An isoleucine sits just after a pair of adjacent cysteines on the target, a DUF4952 domain-containing protein from Caballeronia. Around it lies the site for an antibody Fv: mostly strand, edged by loops and charged side chains. All structures and binding effects here are inferred by computation, not observed.

Target sequence: MCGDFLKAEGLQRADVKFVACKPGEFGGIDKLSAEYRVQGKDVTSVENWLVKLAHVRRLKRACCIWETSRGNFKGRDGSEYEVSMAAETTVSSRRDLPKVPFFHLTVTHYLRSP

Starting design: VH: QVQLVQSGAEVKKPGSSVKVSCKASGGSVRRNAFSWVRQAPGQGLEWMGWIILIYGATNYAQKFQGRVIITADESSNTAYMELNSLKSEDTAVYYCAKGPSEENLFGIIRFDSRLDIWGQGTMVTVSS VL: DIVLTQTPLSLPVSLGDQASISCRSSQSLEDEDGDIELHWYLQKPGQSPKLLIYKVSNRFSGVPDRFSGSGSGTDFTLKISRVEAEDLGVYFCSQSDEDLETTFGAGTKLELK

Numbering runs sequentially along each chain. HC and LC mark the antibody's heavy and light chains, and residues without either label belong to the target. At the start, HC CDR-H3 lies across Ile65 and the strands carrying Ala86 and His104, CDR-H2 and CDR-L3 meet the region around Cys63 and Cys64, and acidic CDR-L1 faces Lys60. Each mutant is compared with the baseline, the best design up to that point.

Q: What does HC L105Q do in CDR-H3, where the leucine only grazes Lys31, Arg70, Glu82 and Thr108?

A: By the model, the mutant is about as likely to bind as the baseline, which stays. The glutamine hydrogen-bonds to Ser84 and rests against Thr106. A polar group at this edge probably gains about as much as it gives up in leaving water.

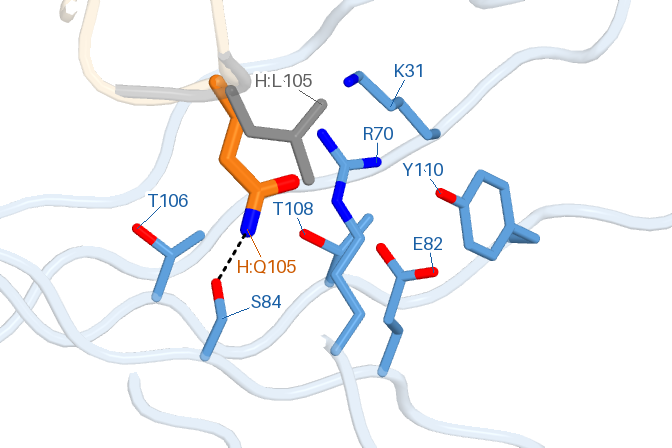
HC L105Q near Arg70, Ser84 and Thr106, with the old side chain in gray, the new one in orange and target residues in blue. Dashes in these pictures mark polar contacts in a single prediction; the description keeps to bonds found in a majority of the models.

Q: HC Ile108, also in CDR-H3, lies against Ile65, Ala86 and Glu88. How does I108F compare?

A: It is far more likely to bind, by the model, and becomes the baseline. The phenylalanine keeps those neighbors and reaches Ala87 and His104 too. A broad, flat ring probably covers the surface beside the small alanines more fully, outweighing the contacts lost between LC Asp33 and Arg57 and between LC Leu100 and Cys63.

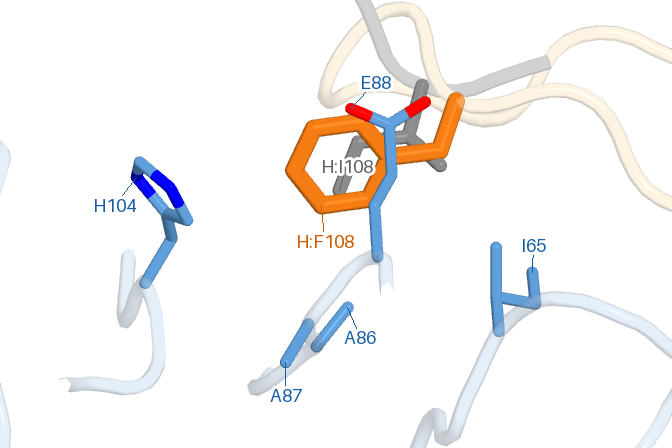
HC I108F among Ile65, Ala86, Ala87, Glu88 and His104.

Q: What about LC E98P? This CDR-L3 glutamate leans on Arg61 and shares a backbone hydrogen bond with Cys63.

A: The model finds the mutant more likely to bind, so the proline is carried forward. Both interactions survive, and LC Leu100 touches Cys63 again. With so little change in contacts, one possible reason is that proline stiffens the loop in a suitable shape.

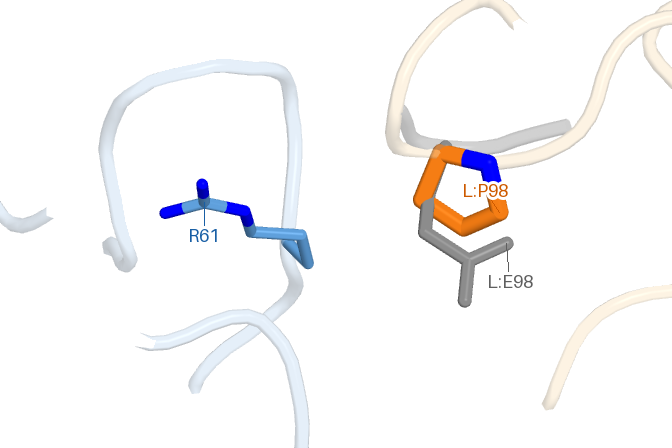
LC E98P beside Arg61.

Q: In CDR-H2, HC Tyr55 contacts Cys64 and Glu88 and hydrogen-bonds to the latter. What happens with Y55L?

A: The predicted likelihood of binding hardly moves, and the tyrosine stays. Leucine touches both residues without the hydrogen bond, while HC Phe111 settles against Cys63. That bond appears dispensable, perhaps because water can satisfy the glutamate instead.

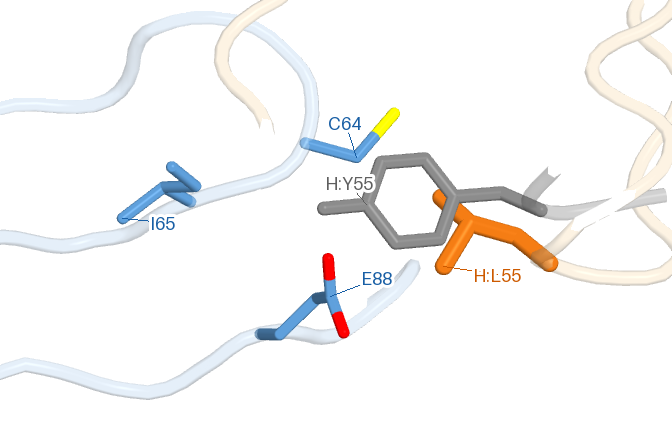
HC Y55L with Cys64, Ile65 and Glu88.

Q: HC Arg110 in CDR-H3 runs along Ala62 and Ile65 and forms a salt bridge with Glu67. How does R110K fare?

A: The model sees little difference, so the baseline is unchanged. Lysine keeps the same contacts, salt bridge included. Elsewhere, HC Asn104 meets Ile65 and LC Asp33 lies against Lys60, while HC Tyr55 leaves Cys64. Either long, positively charged side chain seems to serve.

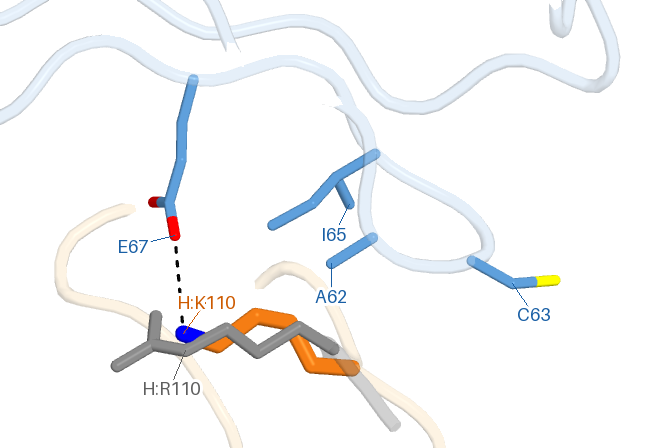
HC R110K with Ala62, Ile65 and Glu67.

Q: What follows from HC F111Y/LC D99F? In CDR-H3, HC Phe111 has a backbone hydrogen bond with Cys63, and in CDR-L3, LC Asp99 pairs with Arg61.

A: This mutant is far less likely to bind, by the model, and is dropped. The tyrosine only brushes Cys63, and the new phenylalanine touches Arg61 and Ser92 but cannot form a salt bridge. Losing either polar interaction could be costly, and their effects cannot be separated here.

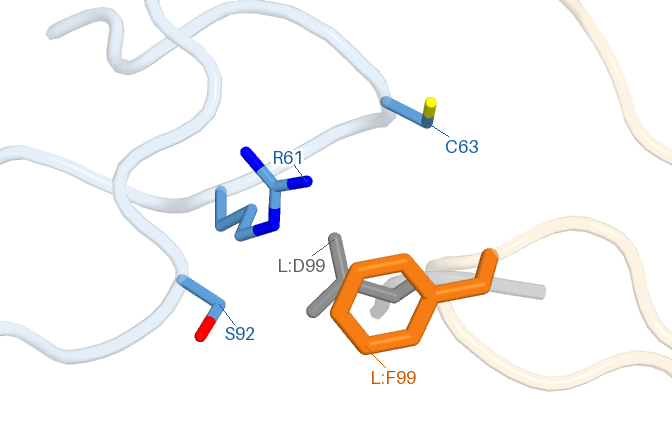
LC D99F with Arg61, Cys63 and Ser92.

Q: HC Phe108 spans Ile65, Ala86, Ala87, Glu88 and His104. What does F108W change?

A: Binding becomes less likely in the model, and phenylalanine is retained. Tryptophan reaches the same residues, but HC Arg110 loses touch with Ala62. The contacts explain little, though the larger ring may crowd the loop.

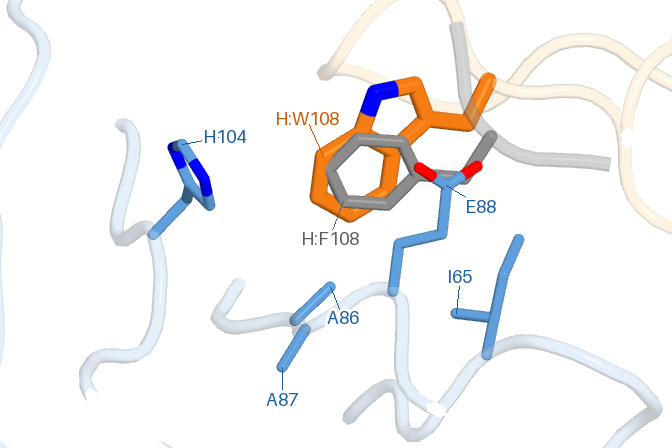
HC F108W among Ile65, Ala86, Ala87, Glu88 and His104.

Q: What comes of HC Y55L/R110L, replacing the tyrosine at Cys64 and Glu88 and the arginine at Ala62, Ile65 and Glu67?

A: The model rates the pair less likely to bind, and neither substitution is kept. The leucines hold the nonpolar contacts, but the hydrogen bond to Glu88 and salt bridge to Glu67 disappear. Neighbors shift too: HC Trp50 leaves Cys63, HC Phe111 meets both cysteines, and HC Ile109 gains a backbone hydrogen bond to Glu88. Since Y55L alone and R110K were each neutral, the missing positive charge is the likeliest cause.

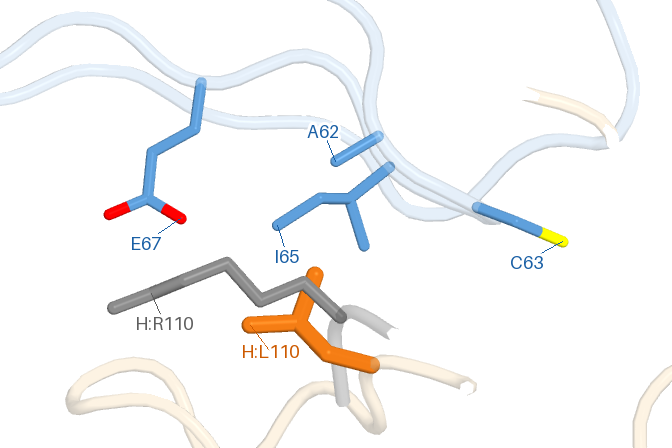
HC R110L with Ala62, Ile65 and Glu67.

Q: HC Asn104 in CDR-H3 hydrogen-bonds to Glu67. How does N104S compare?

A: It is less likely to bind, by the model, so asparagine remains. Serine still bonds to Glu67, and LC Asp31 and LC Asp33 settle against Lys60, but HC Phe106 loses Ser84 and HC Arg110 loses Ile65. The shorter side chain may have to shift the loop to reach its partner.

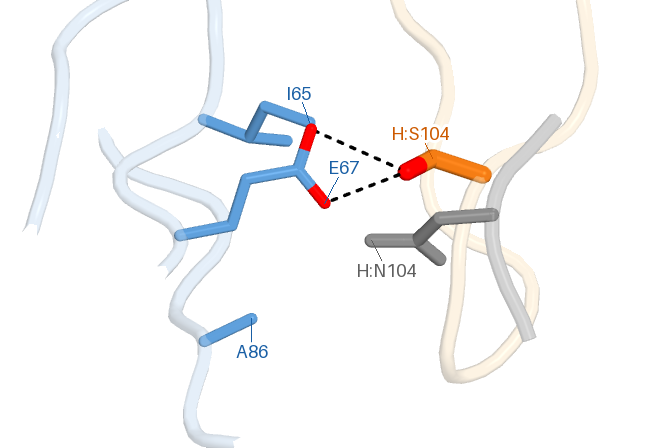
HC N104S with Ile65, Glu67 and Ala86.

Q: What is the effect of HC F108I/D112L? The phenylalanine covers the patch between Ile65 and His104, while the CDR-H3 aspartate makes no lasting contact with the target.

A: The modelled chance of binding falls sharply, and the baseline stands. Isoleucine touches Ile65, Ala87 and Glu88 but misses Ala86 and His104, and the leucine finds no steady partner. Losing the ring fits the earlier comparison at this position, although D112L may also disturb the loop.

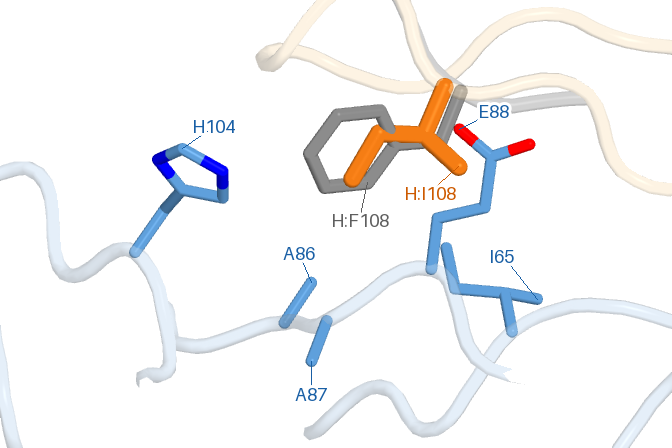
HC F108I among Ile65, Ala86, Ala87, Glu88 and His104.

Q: And HC F108N, at the ring that lies over Ile65, Ala86, Ala87, Glu88 and His104?

A: The mutant is far less likely to bind, by the model, and is set aside. The antibody cannot be placed reliably, so its contacts are unknown. A small polar amide is presumably a poor cover for this partly nonpolar surface.

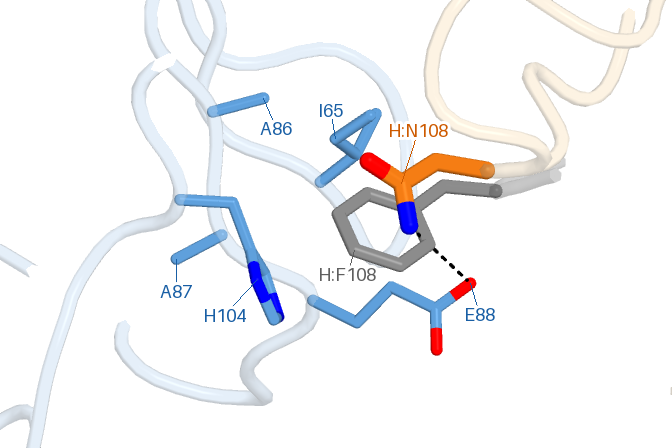
HC F108N with Ile65, Ala86, Ala87, Glu88 and His104.

Q: HC Tyr55 touches Cys64 and bonds to Glu88, and LC Asp99 forms a salt bridge with Arg61. What does HC Y55W/LC D99W do?

A: The model makes binding much less likely, leaving the baseline in place. No dependable arrangement of the complex emerges. Added bulk or the loss of the acid could be responsible. Both mutants that replace LC Asp99 do badly, but each carries another substitution.

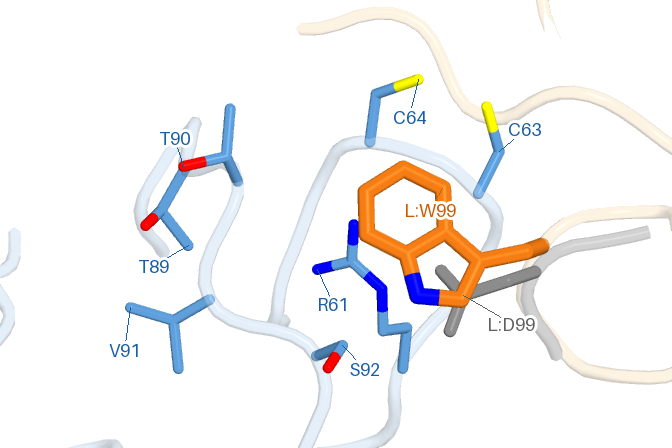
LC D99W with Arg61, Cys63, Cys64, Thr90 and Ser92.

Q: How does HC F108V fare in place of the phenylalanine that reaches from Ile65 across the alanines to His104?

A: Far less likely to bind is the model's verdict, and the substitution is not kept. The antibody's position is too uncertain to read contacts from. Valine is nonpolar but short, suggesting that size and shape matter here as well as hydrophobicity.

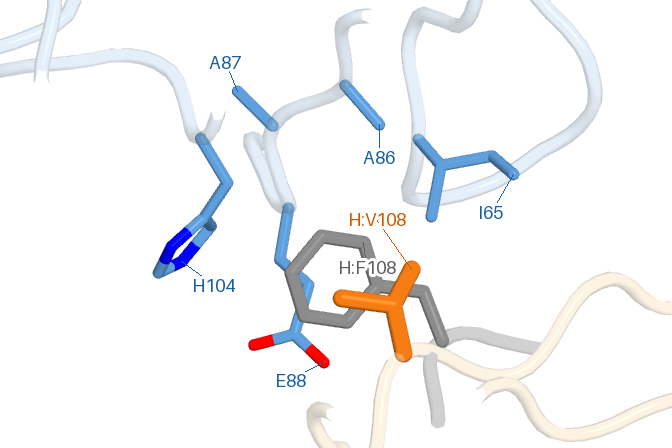
HC F108V with Ile65, Ala86, Ala87, Glu88 and His104.

Q: What about HC F108N/I109L? It replaces the same ring and the neighboring isoleucine, which only skims Cys63, Cys64, Ile65 and Glu88.

A: By the model, this mutant is much less likely to bind, and the baseline holds. There is no trustworthy placement on the target. F108N did the same alone, so all that can be said of I109L is that it offers no rescue.

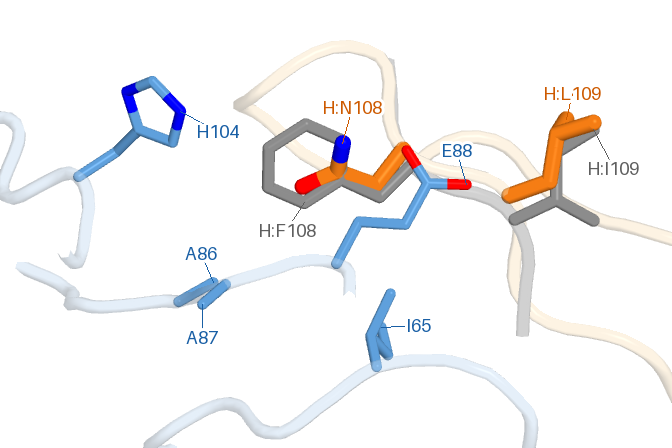
HC F108N/I109L with Ile65, Ala86, Ala87, Glu88 and His104.

Q: In CDR-H2, HC Tyr55 contacts Cys64 and Glu88, while HC Ala57 has no regular partner on the target. What happens with Y55R/A57L?

A: The pair is more likely to bind, by the model, and becomes the baseline. The arginine hydrogen-bonds to the Cys64 backbone and lies along Glu88, and the leucine reaches Cys64 and Thr90. The new bond, the added nonpolar contact or both may account for the gain, as neither substitution is tried alone.

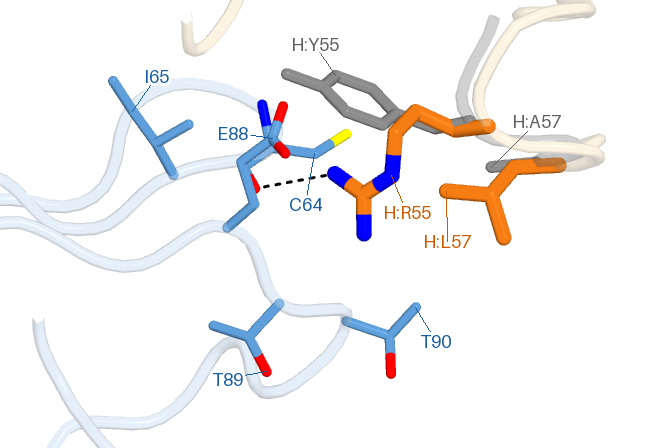
HC Y55R/A57L with Cys64, Glu88 and Thr90.

The best design overall carries HC Y55R/A57L/I108F and LC E98P. By the model, it is far more likely to bind than the starting design, and its interface is predicted with confidence.

Final design: VH: QVQLVQSGAEVKKPGSSVKVSCKASGGSVRRNAFSWVRQAPGQGLEWMGWIILIRGLTNYAQKFQGRVIITADESSNTAYMELNSLKSEDTAVYYCAKGPSEENLFGFIRFDSRLDIWGQGTMVTVSS VL: DIVLTQTPLSLPVSLGDQASISCRSSQSLEDEDGDIELHWYLQKPGQSPKLLIYKVSNRFSGVPDRFSGSGSGTDFTLKISRVEAEDLGVYFCSQSDPDLETTFGAGTKLELK

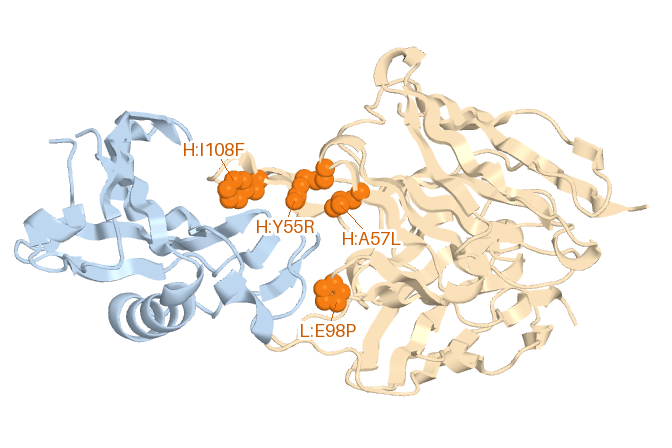
The final complex, with the target in pale blue, the antibody in pale orange and side chains that differ from the start as orange spheres.

Q: What does this target want from a binder?

A: Above all, the predictions favor phenylalanine at HC 108, covering Ile65, Ala86, Ala87, Glu88 and His104. Smaller residues there, polar or not, do far worse, and tryptophan also falls short. Beside it, the unvaried HC Phe106 lies across the neighboring strands. Glu67 is best met by arginine or lysine at HC 110, with asparagine rather than serine at HC 104.

Around the cysteines, the predictions favor proline at LC 98 and the pairing of HC Arg55 with HC Leu57, in a design that keeps backbone hydrogen bonds to Cys63. Acidic side chains face the basic edge: LC Asp31, Asp33 and Asp35 at Lys60, all untested, and LC Asp99 at Arg61. HC 105 accepts leucine or glutamine. Swapping the charge at HC 110 or LC 99 for a hydrophobic group looks best avoided, though that evidence comes from double mutants.